# Interface mutants of a minibinder against esterase TesA

Target, esterase TesA from Acidobacteriota: MLAALAGCGNPAPPAERRKAPPPAAETEAADNRPVIAAFGDSLTAGFGVDAGLSYPDFLQKQLDAGGYRYRVVNEGLSGDTSSGGVERVGAVLAGKPRIVILELGANDGLRGIPVMNTRRNLDLILEELRKAGVKVLLAGITLPRNYGPDYITQFDRIYPELARKHHVPLLPFLLEGVALHPDLMQKDGLHPLPQGNRIVAENVMEALRPLLEKQ

Starting minibinder: MTVSEYVNRIGDKILEEIEKSDDPDSEENREIAKRIEEIKEMADEEDPDIEEILERIEEILEEFGGSNNPEVALLLIIMKLAVLYVLLEI

Computed backbone of the complex, before any changes:
Amino acid sequence: MLAALAGCGNPAPPAERRKAPPPAAETEAADNRPVIAAFGDSLTAGFGVDAGLSYPDFLQKQLDAGGYRYRVVNEGLSGDTSSGGVERVGAVLAGKPRIVILELGANDGLRGIPVMNTRRNLDLILEELRKAGVKVLLAGITLPRNYGPDYITQFDRIYPELARKHHVPLLPFLLEGVALHPDLMQKDGLHPLPQGNRIVAENVMEALRPLLEKQ
Amino acid sequence: MTVSEYVNRIGDKILEEIEKSDDPDSEENREIAKRIEEIKEMADEEDPDIEEILERIEEILEEFGGSNNPEVALLLIIMKLAVLYVLLEI
Repeated sequence: MLAALAGCGNPAPPAERRKAPPPAAETEAADNRPVIAAFGDSLTAGFGVDAGLSYPDFLQKQLDAGGYRYRVVNEGLSGDTSSGGVERVGAVLAGKPRIVILELGANDGLRGIPVMNTRRNLDLILEELRKAGVKVLLAGITLPRNYGPDYITQFDRIYPELARKHHVPLLPFLLEGVALHPDLMQKDGLHPLPQGNRIVAENVMEALRPLLEKQ
Repeated sequence: MTVSEYVNRIGDKILEEIEKSDDPDSEENREIAKRIEEIKEMADEEDPDIEEILERIEEILEEFGGSNNPEVALLLIIMKLAVLYVLLEI
């Protein structure tokens, strides 16, 4: 910790091992790892869990353990829709990611936004990412069964169809193995607990692998 | 992933959920399990008929998708979407 602080003036002799980084101005210029931007909503942001316990946080650990040199940047925004994603894609691209994990549409579905609007917005986002030369993993979402079956069917098809149109890999369902498991979900039945986010990161890692390069 | 990898992975999870259910040997569960095994065999063929595989998954969902096993229903939907993704590649 002390070596990471701007106020490094106290040479106390602690029994600690060397090496601590900070939130304050650390040598970020030394982190030249290519960026994976996790571009999504509350499921990406880690709504309802402490810092370090979102799926992008667990994904970072899995990438490190697998010997992959990437830095995962959390671009999750709780409550965001596909329309909000259209507004934000430029800012995400300004971070110059090598790979984007696109996870939007859940809030569109929960709000009953017409499927054609959600499809159009995700199509626009994917087009912008493709024009920028960014590799993309599209993460699929499905809705609780109590939404109308015709709406759910049309909504579900957005993801495989767009993944094929844009030639990007698909994770068919982000919350596979997590949804419908109360011990992995918060009380709202919509957002994972930390142990659920670990499994989400595993799902993402498996689907992400074809896009990864070892440095 | 290949259609074989998707169908086998998700199919095995469906079979596990059936085995964990209250009545694994019910007529409904036996029929779902039988059809899942047939779909797995089709997916493992050298040149699988992906369109037929998708149709068979949809038939299971149409016939049994309102069952009392919501985890099996969800897994069937996931399998459908994964197979659709593969089909649209072709």

All structures and effects described here were predicted computationally, and none was confirmed by experiment.

## 1. p.Leu84Asp and p.Leu88Tyr

In helix 4 of the starting binder, Leu84 lay against target Arg157 and Pro160, and Leu88 against target Glu161 and Arg164. Introduced together, p.Leu84Asp and p.Leu88Tyr compromised predicted affinity, so the starting design remained the current lead. Binder Asp84 formed salt bridges with target Arg157 and Arg164, but Tyr88 touched only Arg164, on which binder Tyr85 and Glu89 loosened their hold. The added charge pairs apparently could not replace the lost packing.

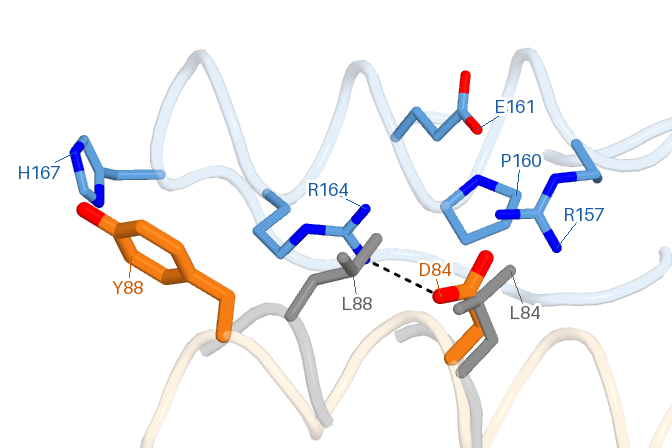
Binder p.Leu84Asp and p.Leu88Tyr, with old side chains in gray, new ones in orange, and target Arg157, Pro160, Glu161 and Arg164 in blue. In every panel, a dashed line is a polar contact in that particular model; the text counts only contacts that most of the models share.

## 2. p.Glu71Asp and p.Glu89Ile

At opposite ends of binder helix 4, Glu71 touched target His181 and Glu89 formed a salt bridge with target Arg164. After p.Glu71Asp and p.Glu89Ile, the binder was predicted to bind far more loosely. It could not be placed reliably on the target. Losing the salt bridge may have contributed, although the mutations were not separated.

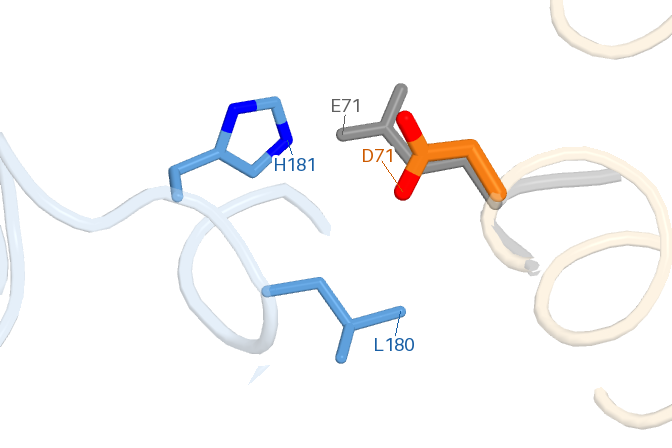
Binder p.Glu71Asp, superimposed on the earlier design's pose, beside target Leu180 and His181.

## 3. p.Glu89Lys

The mutation p.Glu89Lys reversed the charge of the binder residue paired with target Arg164. Predicted affinity decreased relative to the current lead. The binding geometry was uncertain, but lysine would be expected to repel the arginine that glutamate had attracted.

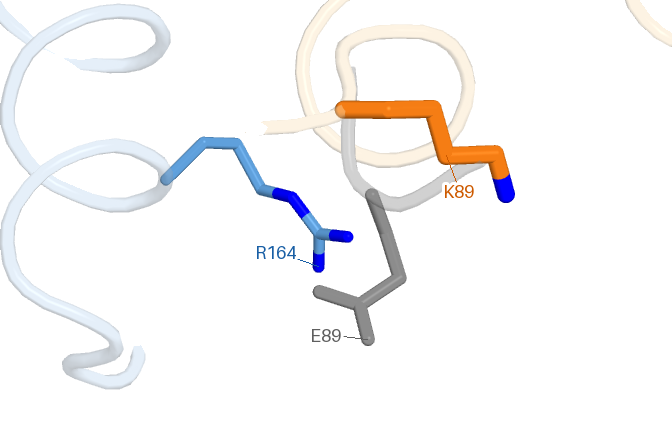
Binder p.Glu89Lys with target Arg164.

## 4. p.Met1Tyr and p.Leu88Asp

The binder's terminal Met1 only grazed target Glu206, whereas its Leu88 rested on target Glu161 and Arg164. With p.Met1Tyr and p.Leu88Asp, modelled binding became much worse. No dependable complex emerged. Placing an acid near target Glu161 was a plausible cause, though an effect of binder Tyr1 could not be excluded.

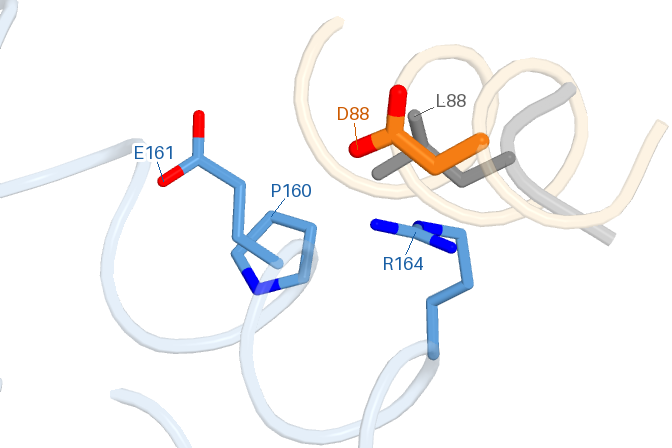
Binder p.Leu88Asp with target Pro160, Glu161 and Arg164.

## 5. p.Tyr85Glu

Tyr85, in binder helix 4, nestled among target Pro160, Ala163, Arg164, Pro169 and Leu170 and hydrogen-bonded to the backbone of target Val168. The computed verdict on p.Tyr85Glu was a severely impaired binder. Its contacts could not be assigned with confidence. This largely nonpolar pocket probably suited an aromatic ring much better than a carboxylate, which is costly to remove from water.

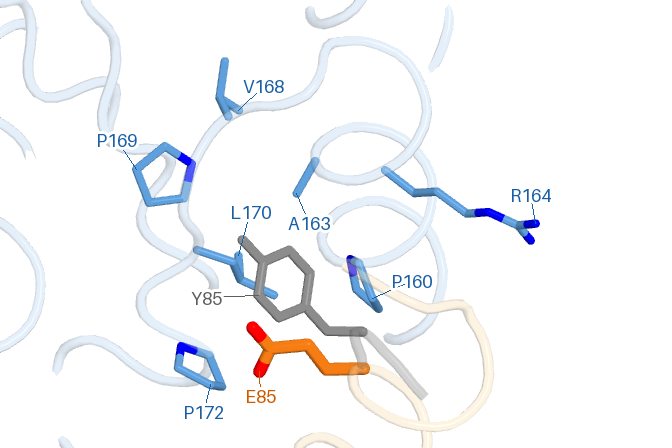
Binder p.Tyr85Glu with target Pro160, Ala163, Arg164, Val168, Pro169 and Leu170.

## 6. p.Tyr85Asn and p.Leu88Ile

This mutant altered the same pocket tyrosine and binder Leu88, the neighbor of target Glu161 and Arg164. Once introduced, p.Tyr85Asn and p.Leu88Ile sharply reduced predicted affinity. The binder's placement was again unresolved. Asparagine was presumably too small and polar for the pocket, and β-branched isoleucine may have added a cost in the helix.

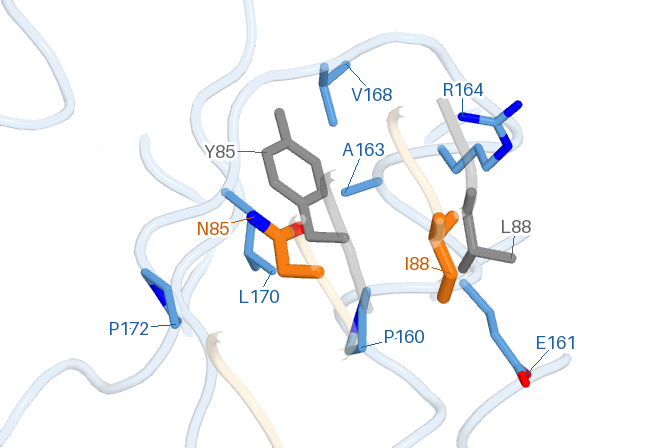
Binder p.Tyr85Asn and p.Leu88Ile with target Pro160, Glu161, Ala163, Arg164 and Leu170.

## 7. p.Ile10Tyr and p.Ala73Glu

Ile10 in binder helix 1 scarcely reached target Glu176, and Ala73 in helix 4 had no stable target partner. After p.Ile10Tyr and p.Ala73Glu, the binder was expected to bind far more tightly and became the current lead. Its Tyr10 lay against target Glu176 and hydrogen-bonded to it, while its Glu73 met target Arg145. Either gain, or both, may have outweighed the loss of the salt bridge between binder Lys13 and target Glu176.

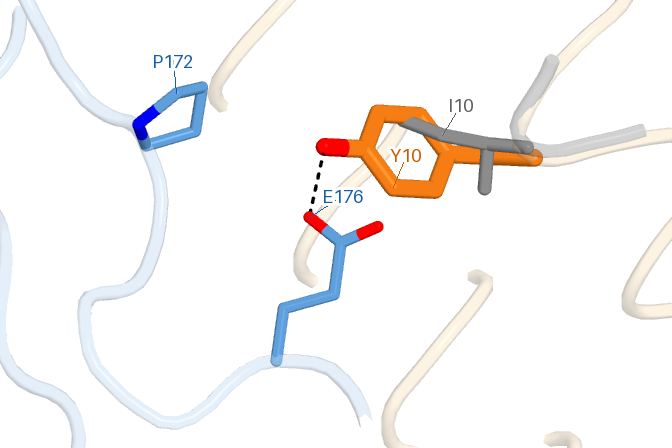
Binder p.Ile10Tyr with target Pro172 and Glu176.

## 8. p.Tyr10Trp and p.Leu81Val

Binder Tyr10 hydrogen-bonded to target Glu176, and Leu81, midway along helix 4, touched target Asp156 and Pro160. For p.Tyr10Trp with p.Leu81Val, computed affinity fell below that of the current lead. Binder Trp10 kept the packing but not the hydrogen bond, and Val81 exchanged target Asp156 for Pro172. These changes, or valine's poor helix propensity, could explain the decline, which occurred even though binder Lys13 regained its salt bridge.

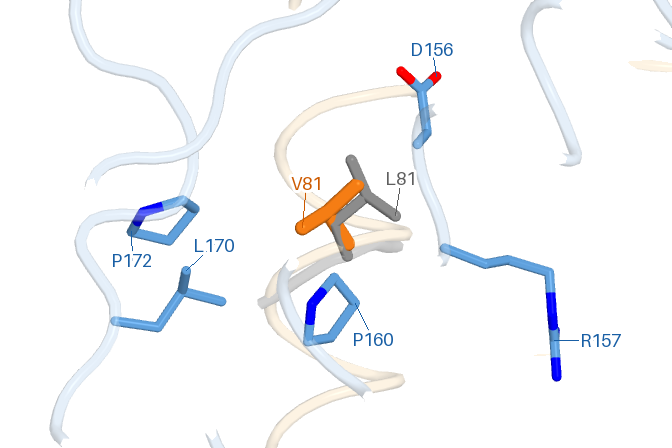
Binder p.Leu81Val with target Asp156, Pro160 and Pro172.

## 9. p.Ile77Arg and p.Ile90Gln

Ile77 in binder helix 4 leaned on target Arg145, while the terminal Ile90 made no lasting contact with TesA. With p.Ile77Arg and p.Ile90Gln, predicted binding got better, and both were carried forward. Binder Arg77 hydrogen-bonded to target Thr142 and the Leu143 backbone and touched Ile152, while binder Pro70 now met target Arg145. Since binder Gln90 remained unengaged, arginine's reach and hydrogen-bond donors were the likelier explanation, although that mutation was not tested alone.

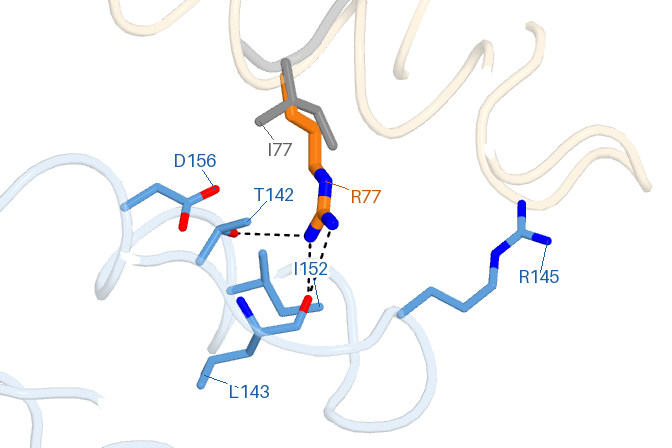
Binder p.Ile77Arg with target Thr142, Leu143, Arg145 and Ile152.

## 10. p.Arg9Glu

Arg9 in binder helix 1 formed salt bridges with target Glu176 and Glu206. The prediction for p.Arg9Glu was a greatly impaired binder. The new glutamate put a negative charge near target Glu176, and binder Leu81 lost contact with target Pro160. Turning attraction into repulsion probably accounted for the drop.

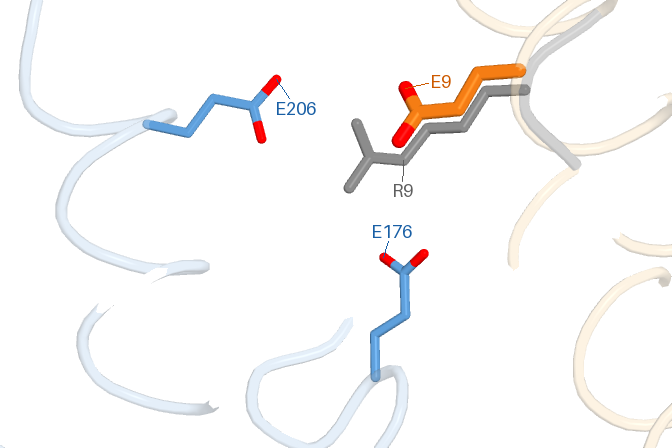
Binder p.Arg9Glu with target Glu176 and Glu206.

## 11. p.Pro70Val and p.Ile78Ala

In binder helix 4, Pro70 touched target Arg145 and Ile78 sat against target Phe173. Introducing p.Pro70Val and p.Ile78Ala gave a much lower modelled affinity. Both new residues kept those partners, and Val70 also reached target Leu180. However, binder Arg77 lost its hydrogen bond to target Thr142, and binder Glu89 disengaged from target Arg164. A smaller side chain at 78 or an altered helix start may have changed how the helix was seated.

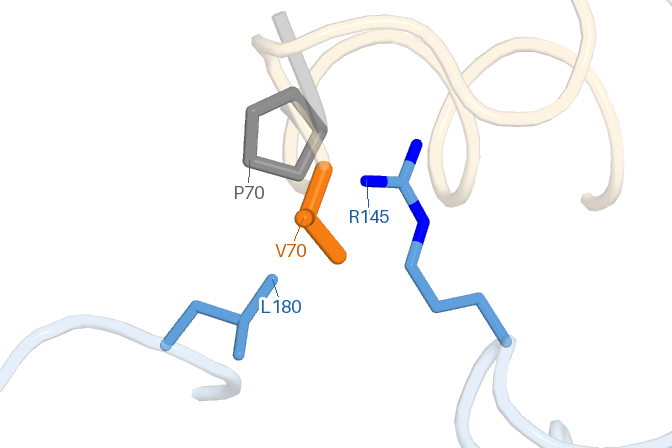
Binder p.Pro70Val with target Arg145 and Leu180.

## 12. p.Arg9Met and p.Tyr85Arg

Binder Arg9 paired with target Glu176 and Glu206, and binder Tyr85 filled the pocket around target Pro160. After p.Arg9Met and p.Tyr85Arg, far looser binding was predicted. Met9 found no steady partner. Arg85 stayed in the pocket but lacked tyrosine's contacts with target Arg164 and Pro169 and its hydrogen bond to the Leu170 backbone. Binder Tyr6 and Glu89 also lost their contacts, suggesting that both binding helices were disturbed.

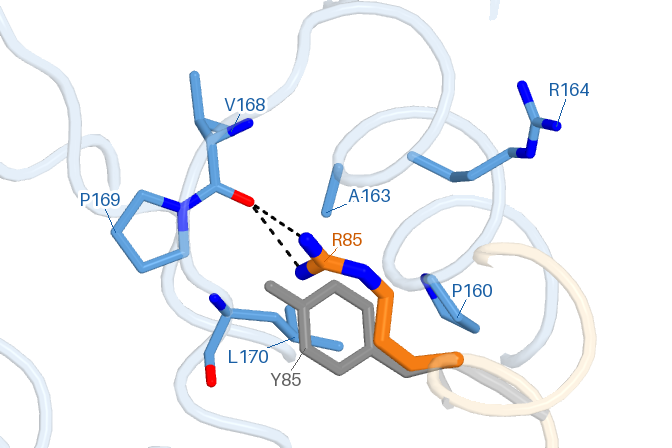
Binder p.Tyr85Arg with target Pro160, Ala163, Arg164, Val168, Pro169 and Leu170.

## 13. p.Leu81Met

Binder Leu81 lay against target Asp156 and Pro160. With p.Leu81Met, predicted affinity increased relative to the current lead, which this mutant replaced. Met81 retained only the Asp156 contact, and a backbone hydrogen bond appeared between binder Gly65 and target Arg145. The flexible, unbranched side chain may have let the binder settle more favorably, but the local contacts did not explain the gain.

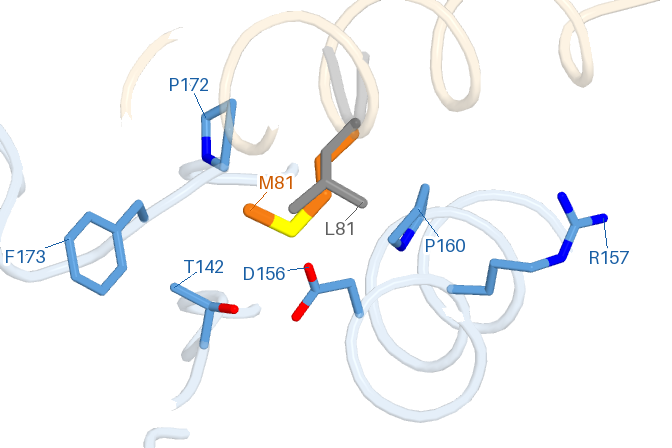
Binder p.Leu81Met with target Thr142, Asp156, Pro160, Pro172 and Phe173.

## 14. p.Ile53Leu

Ile53 in binder helix 3 had no persistent contact with the target. With p.Ile53Leu, modelled binding stayed about where it was, and the mutation was not retained. Leu53 likewise lay outside the interface, which probably explained the tolerance, although binder Tyr85 lost its hydrogen bond to the backbone of target Leu170.

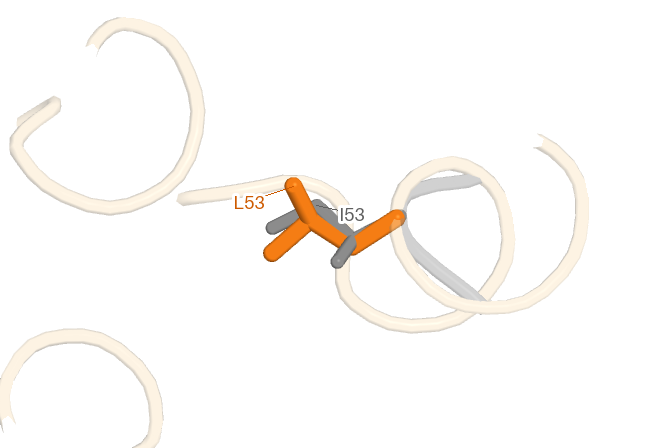
Binder p.Ile53Leu, with no target residue near enough to be drawn.

## 15. p.Glu73Asp and p.Arg77Met

In the current lead, binder Glu73 formed a salt bridge with target Arg145, and binder Arg77 engaged target Thr142, Leu143 and Ile152. The computed verdict on p.Glu73Asp with p.Arg77Met was an impaired binder. Asp73 preserved the salt bridge, whereas Met77 only brushed the target, and binder Pro70 and Tyr85 also lost interactions. Methionine's inability to supply arginine's hydrogen bonds was a likely, though not isolated, cause.

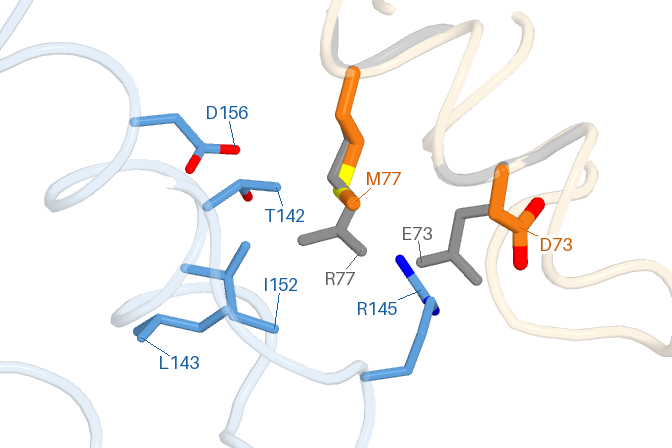
Binder p.Glu73Asp and p.Arg77Met with target Thr142, Leu143, Arg145, Ile152 and Asp156.

## Overall design and target preferences

The best design carried p.Ile10Tyr, p.Ala73Glu, p.Ile77Arg, p.Leu81Met and p.Ile90Gln. It was predicted to bind far better than the starting design, through a confidently modelled interface.

Final sequence: MTVSEYVNRYGDKILEEIEKSDDPDSEENREIAKRIEEIKEMADEEDPDIEEILERIEEILEEFGGSNNPEVELLLRIMKMAVLYVLLEQ

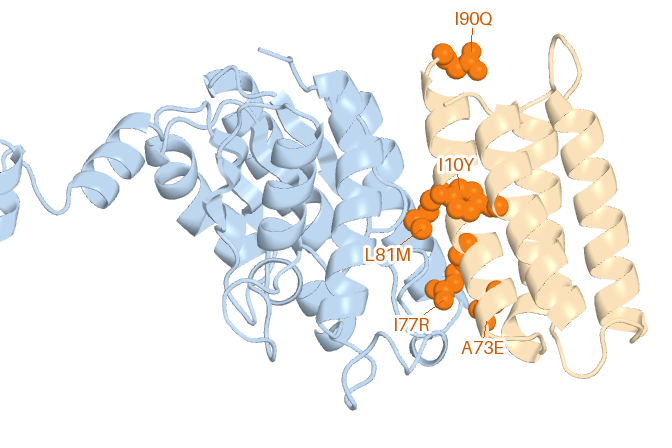
The final complex, with the target in pale blue, the binder in pale orange and side chains that differ from the start as orange spheres.

The predictions favored a largely nonpolar face on binder helix 4, anchored by Tyr85, whose ring and hydroxyl suited the pocket between target Pro160 and Leu170. Around it, binder Leu74 and Ile78 covered target Phe173, Ala82 met target Pro172, and Leu84 and Leu88 lay along the target helix from Arg157 to Arg164. Methionine was preferred to leucine at binder position 81, beside target Asp156.

Bordering this face, the predictions favored complementary polar groups on the binder: Arg9 for target Glu176 and Glu206, Tyr10 for target Glu176, an acid at 73 for target Arg145, Arg77 for target Thr142 and the Leu143 backbone, and Glu89 for target Arg164.

Single mutations argued against reversing the charge at binder position 9 or 89 and against an acid at 85. Paired mutations, whose individual effects were less certain, argued against other replacements of Tyr85, acids at 84 or 88, smaller side chains at 78 or 81, and removal of the hydrogen bonds made from 10 and 77.